Client: The site on this target, a DED domain-containing protein from Didymodactylos carnosus, is dominated by one exposed phenylalanine. Here are the two chains.
Target sequence: MDNECEFRKILLDTKFKLSDDDKQNLMFIIGSDVAKNLENSELTKVFEALIQRNKLSSNDLNYLIVRLETIKRHDLAENLKRN
Starting binder: QSSEAEDDEEFERVVESLPEYQPIILEFAPKFKAPFRRAKRRSGGDVEAPRNLIAEKAALLKKLRAQ
How does the starting binder engage that phenylalanine?

Consultant: It is the target's F28, on a helix, and the binder crowds it from two helices. From binder helix 3, K31 and F32 pack on it, and K31 also hydrogen-bonds to its backbone. From binder helix 4, K57 and L61 pack on it. Further along helix 4, L60 packs on N25, I29, T70 and I71, K63 hydrogen-bonds to the backbone of E69 and T70, and L64 packs on R67. Q67, in the tail, hydrogen-bonds to T70. All of this, structures and binding effects alike, is computed and would need experiments to confirm it.

Client: Imagine a version that differs from the reference only by K62L. K62 is on helix 4 and has no steady contact with the target. How would its affinity compare?

Consultant: Higher predicted affinity than the reference, so K62L is carried forward. L62 makes no steady target contact either. The one gain is at K31, which now also hydrogen-bonds to the backbone of the target's I30. The contacts don't explain how a distant leucine would bring that about.

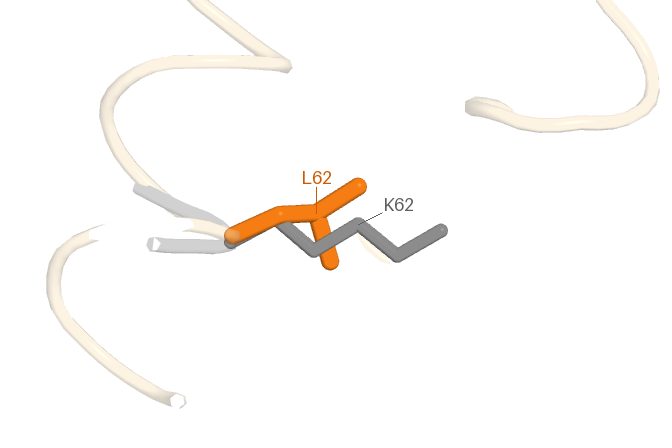
K62L on the binder, with the old side chain in gray and the new one in orange; no target residue, which would be blue, is close enough to be drawn. Only one of the repeated predictions is pictured each time, with dashes for its possible hydrogen bonds; only those that persist from model to model count as bonds in the text.

Client: Give me a call on L64Y: keep, cut, or indifferent? L64 sits near the end of helix 4 and packs on the target's R67.

Consultant: Cut; binding is predicted to worsen by a wide margin, and the reference stands. The model settles on no reliable placement for Y64, so there are no new contacts to read. Tyrosine is bulkier than leucine and carries a polar hydroxyl, which may not suit this spot.

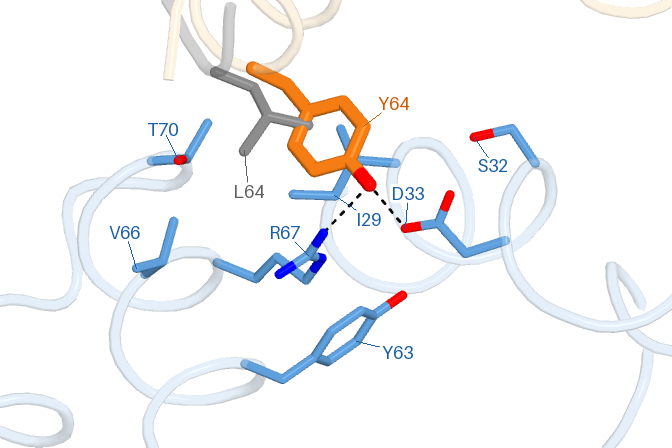
L64Y, with target residues I29, S32, D33, Y63, V66, R67 and T70.

Client: How does K57R change affinity for the target? K57, on helix 4, hydrogen-bonds to the target's N25 and packs on F28.

Consultant: It probably lowers it, so K57 stays. R57 keeps both contacts, as might be expected when one long, positive side chain replaces another. What disappears is K31's hydrogen bond to the backbone of I30, which may account for the loss.

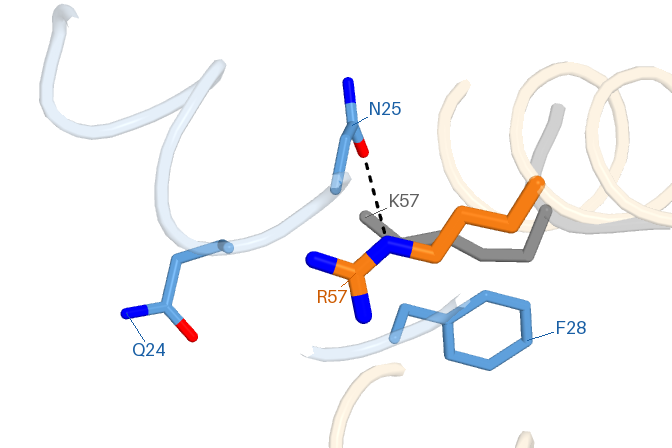
K57R, with target residues Q24, N25 and F28.

Client: Up, down, or flat: predicted binding after L60F? L60 is mid-helix 4, packed on the target's N25, I29 and I71.

Consultant: Down, and steeply; the design is dropped. F60 has no dependable modelled position. Both side chains are nonpolar, so the likelier problem is size: phenylalanine may be too large here.

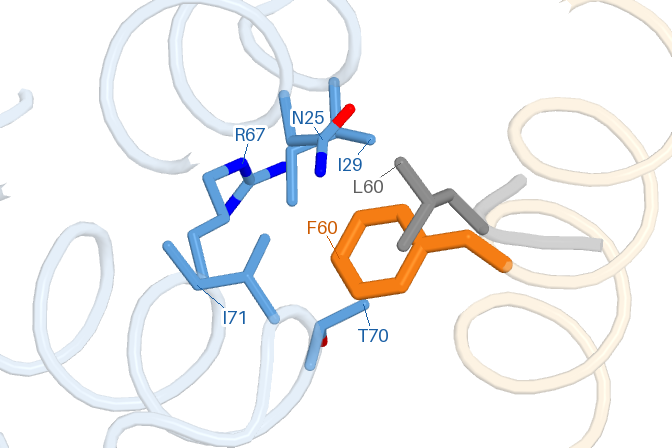
L60F laid onto the earlier design's pose, with target residues N25, I29, R67, T70 and I71.

Client: Now three substitutions at once: P35K, K63S and Q67W. P35, on helix 3, packs on the target's F28. K63, on helix 4, packs on T70 and hydrogen-bonds to its backbone. Q67, in the tail, packs on V66 and hydrogen-bonds to T70. How would this design's affinity compare?

Consultant: Much lower predicted affinity than the reference, which is unchanged. None of the three new side chains is placed with confidence. Serine is much shorter than lysine and tryptophan can't easily stand in for glutamine's polar group, but with three changes together, no single one can be blamed.

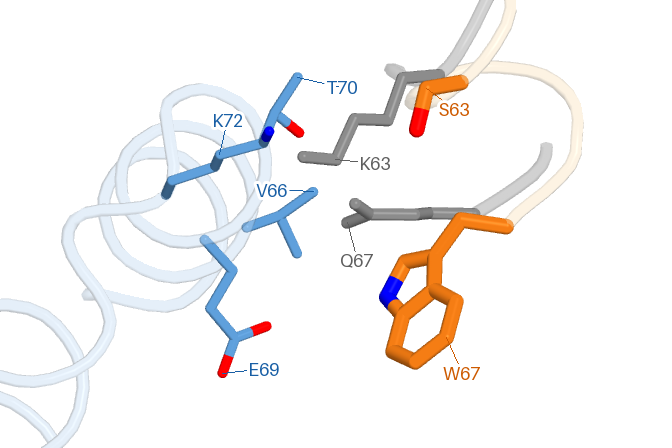
K63S and Q67W laid onto the earlier design's pose, with target residues V66, E69, T70 and K72.

Client: What's the call on F32L: keep, cut, or indifferent? F32 is on helix 3 and packs on the target's F28.

Consultant: Cut; predicted binding worsens greatly. L32 still packs on F28, but the binder's L61 loses its contact with the target's I29. Leucine is smaller and not aromatic, so it probably makes a poorer partner for F28.

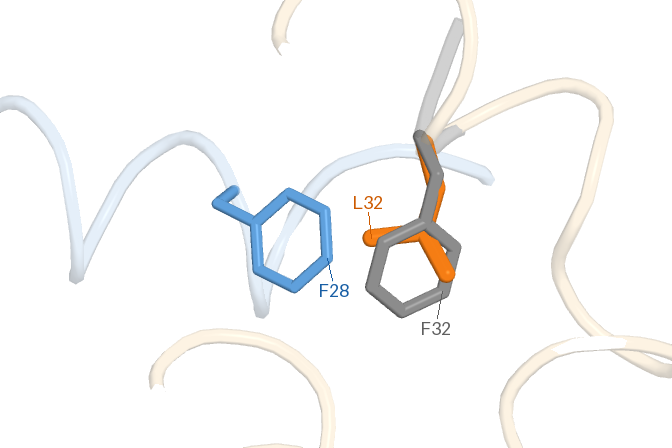
F32L, with target residue F28.

Client: Back to position 64, where leucine packs on the target's R67. How does L64K change affinity?

Consultant: It probably lowers it, and by a lot, so L64 remains. K64 has no trustworthy placement. A likely reason is charge: lysine would put a positive group near the positive R67.

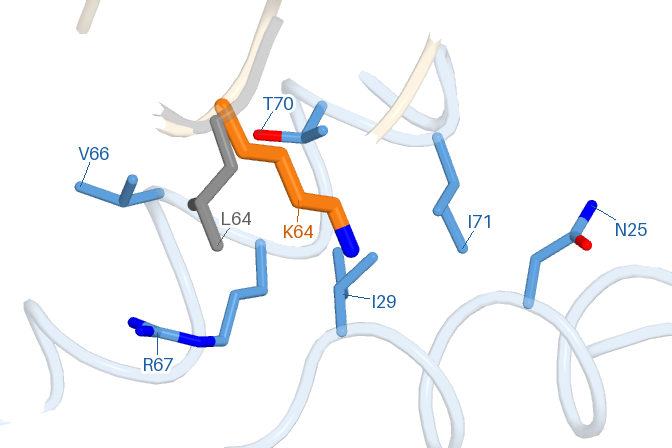
L64K laid onto the earlier design's pose, with target residues N25, I29, V66, R67, T70 and I71.

Client: Up, down, or flat: predicted binding after F32L, L64F and Q67H together? In the reference, F32 packs on the target's F28, L64 on R67, and Q67 on V66 with a hydrogen bond to T70.

Consultant: Down, again by a large margin, and the reference holds. All three new side chains lack a confident position. F32L is also predicted to be very harmful alone, so it may contribute, but L64F and Q67H can't be judged separately from this design.

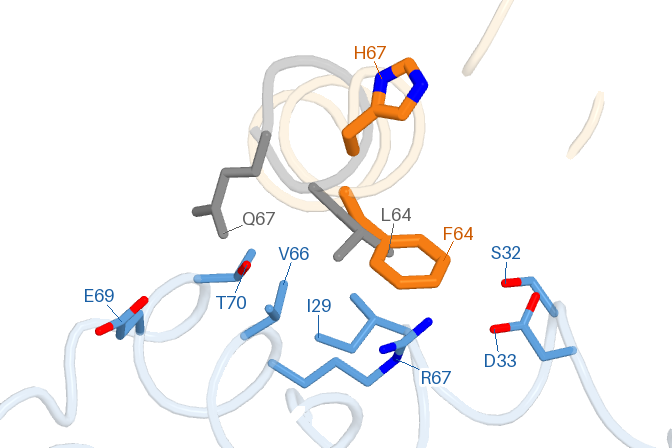
L64F and Q67H, with target residues I29, S32, D33, V66, R67, E69 and T70.

Client: Imagine the reference with only K31L changed. K31, on helix 3, packs on the target's F28 and hydrogen-bonds to the backbone of F28 and I30. How would affinity compare?

Consultant: Higher predicted affinity than the reference, so K31L joins K62L in the new one. L31 gives up the hydrogen bonds and packs on the target's S32, K36 and N37. Elsewhere, the binder's own F28 and L61 now pack on S32, and binder R38 forms a salt bridge with the target's E39. A nonpolar side chain seems to suit this spot better than a charged one.

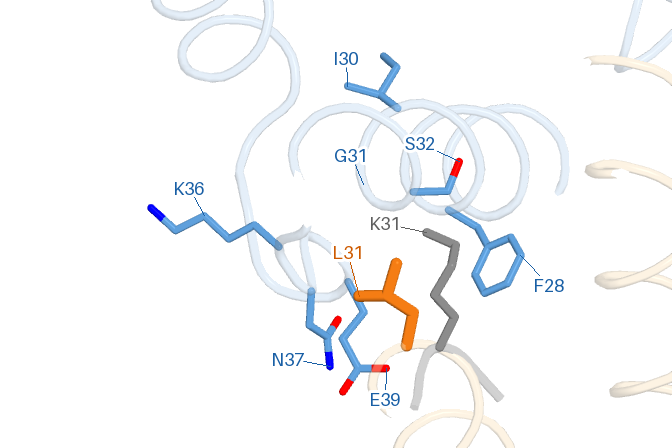
K31L, with target residues F28, I30, G31, S32, K36, N37 and E39.

Client: With the reference changed, K57R is worth asking about again. K57 still hydrogen-bonds to the target's N25 and packs on F28. Keep, cut, or indifferent?

Consultant: Indifferent; binding is predicted to stay about flat, and the reference keeps K57. R57 still packs on F28 but loses the hydrogen bond to N25. The contacts don't show what makes up for that loss.

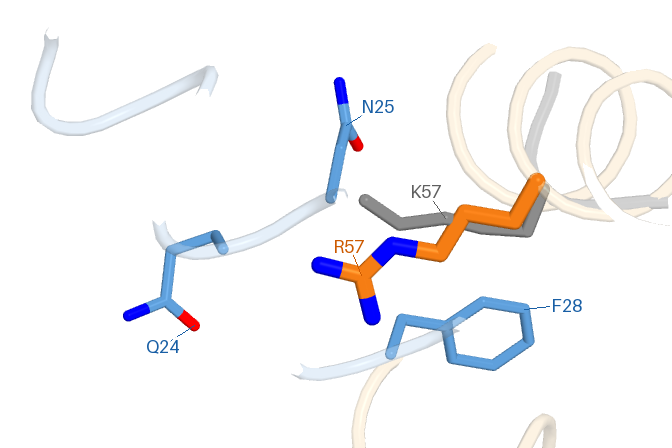
K57R in the newer reference, with target residues Q24, N25 and F28.

Client: How does P50A change affinity? P50 is on helix 4, with no steady target contact.

Consultant: It probably leaves it unchanged, and P50 stays. A50 makes no steady contact either, which fits a position away from the interface.

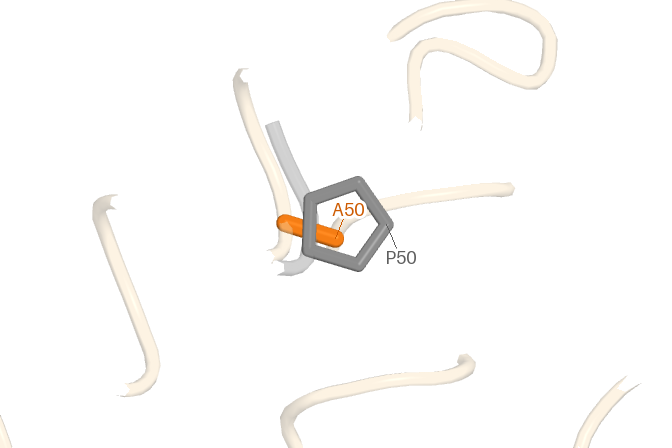
P50A, with no target residue close enough to be drawn.

Client: Up, down, or flat: predicted binding after L61F? L61, on helix 4, packs on the target's F28, I29 and S32.

Consultant: Down, sharply, so L61 is kept. F61 can't be placed reliably. Phenylalanine is also nonpolar, so its extra bulk is the likelier fault.

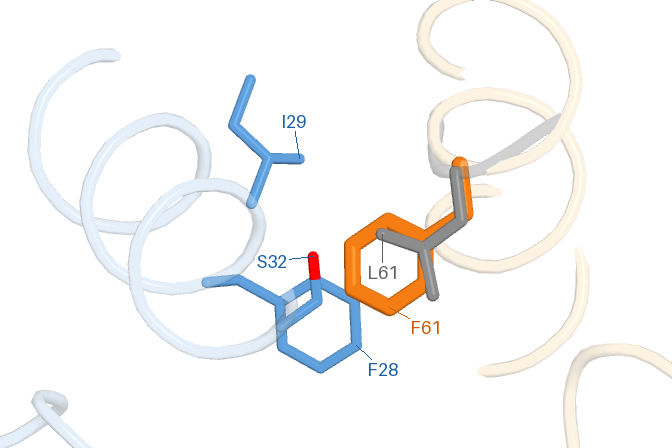
L61F laid onto the earlier design's pose, with target residues F28, I29 and S32.

Client: What if F32Y is the only difference? F32 packs on the target's F28, and tyrosine keeps the ring.

Consultant: Lower predicted affinity than the reference, though not drastically, so F32 stays. Y32 still packs on F28, and binder R38 gains packing on E39, while Q67 loses its packing on V66. The added hydroxyl may be unwelcome against a nonpolar partner.

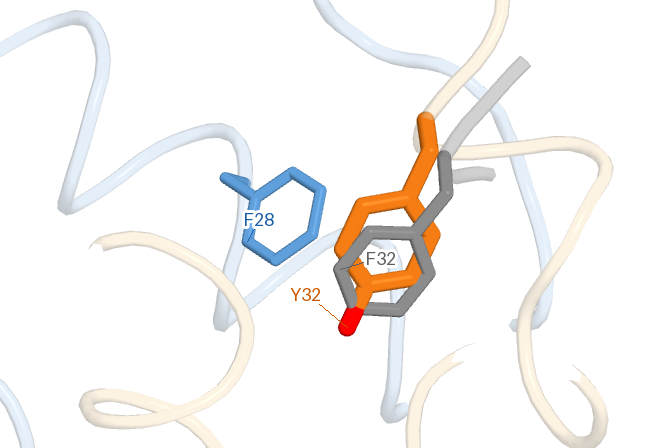
F32Y, with target residue F28.

Client: Give me a call on L31N, K63Y and Q67F together. L31 packs on the target's S32, K36 and N37. K63 packs on T70 and hydrogen-bonds to the backbone of E69 and T70. Q67 packs on V66 and hydrogen-bonds to T70.

Consultant: Cut; predicted binding worsens heavily. None of the new side chains has a confident position. The set replaces a nonpolar side chain with a polar one and removes two polar partners of T70, but the blame can't be divided.

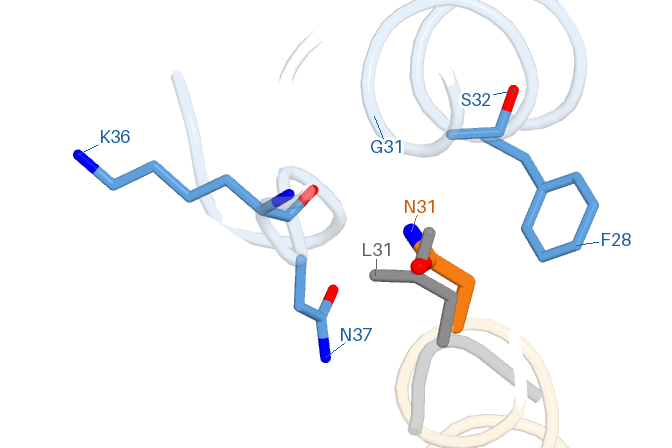
L31N laid onto the earlier design's pose, with target residues F28, G31, S32, K36 and N37.

Client: And L31Q alone, losing that leucine's packing on S32, K36 and N37? How does it change affinity?

Consultant: It probably lowers it, so L31 stays. Q31 packs only on the target's G31, while L60 loses T70 and L61 loses S32. Glutamine's polar end is probably a poor substitute for leucine here.

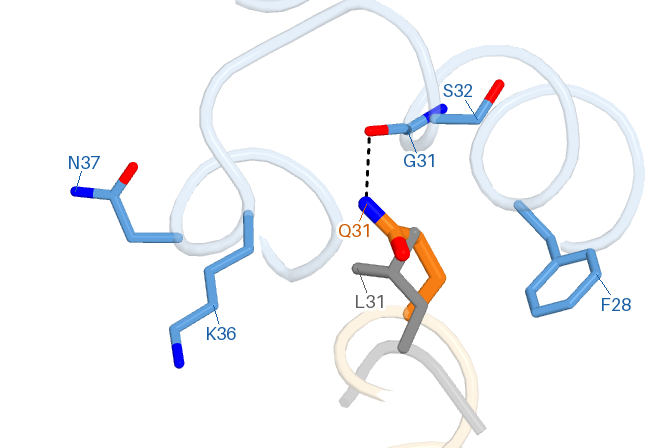
L31Q, with target residues F28, G31, S32, K36 and N37.

Client: Up, down, or flat: P35A, E56L and K57R together? In this reference P35 only grazes the target's E39, E56 only grazes N25, and K57 hydrogen-bonds to N25 and packs on F28.

Consultant: Up in the predictions, so all three are carried forward. A35 packs on F28, L56 still only grazes N25, and R57 keeps both of K57's contacts. L31 gains F28 but loses K36. Binder R38 swaps its salt bridge with E39 for packing there and a hydrogen bond to Q24, and Q67 loses V66. K57R alone is predicted to be neutral in this same reference, so the gain probably needs P35A, E56L or the combination; nothing separates them.

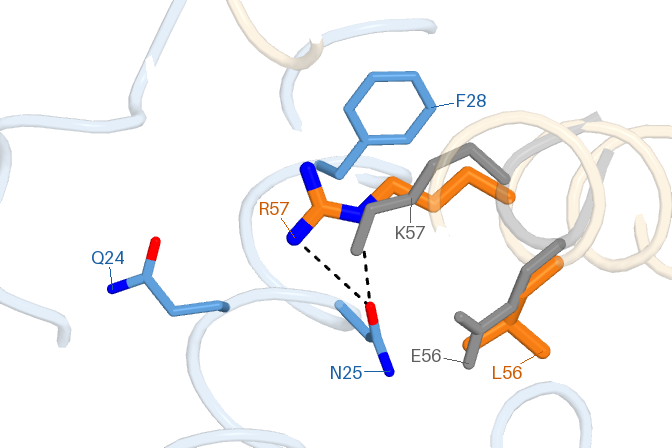
E56L and K57R, with target residues Q24, N25 and F28.

Client: Which design stands as the overall best?

Consultant: This last one, carrying K31L, P35A, E56L, K57R and K62L, with predicted affinity far above the starting binder's.
Final binder: QSSEAEDDEEFERVVESLPEYQPIILEFAPLFKAAFRRAKRRSGGDVEAPRNLIALRAALLLKLRAQ

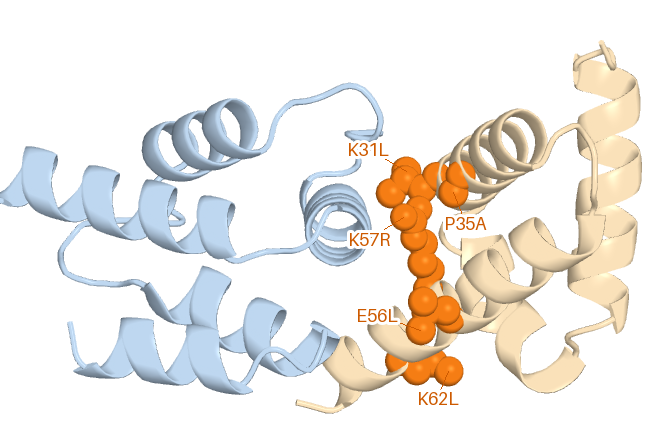
The whole final complex, with the target in pale blue, the binder in pale orange and the side chains that differ from the start as orange spheres.

Client: So what does this target want from a binder?

Consultant: The predictions favor a nonpolar surface closing around the target's F28, with polar contacts at its edges. Position 32 wants phenylalanine: leucine and tyrosine both keep the contact yet are predicted to bind less well. Position 31 favors leucine over lysine or glutamine. Positions 60 and 61 want leucine, and phenylalanine should be avoided at either. Position 64 also wants leucine, beside R67; tyrosine and lysine each fail there alone.

Position 57 suits a long, positive side chain that can reach N25 and F28, with the choice between lysine and arginine depending on the rest of the design. K63 and Q67 are worth keeping for their hydrogen bonds around T70, though their replacements are tested only in combinations. Alanine at 35 and leucine at 56 come recommended only as part of a set. Away from the contacts, leucine at 62 is favored for reasons the interface doesn't show, and position 50 tolerates proline or alanine.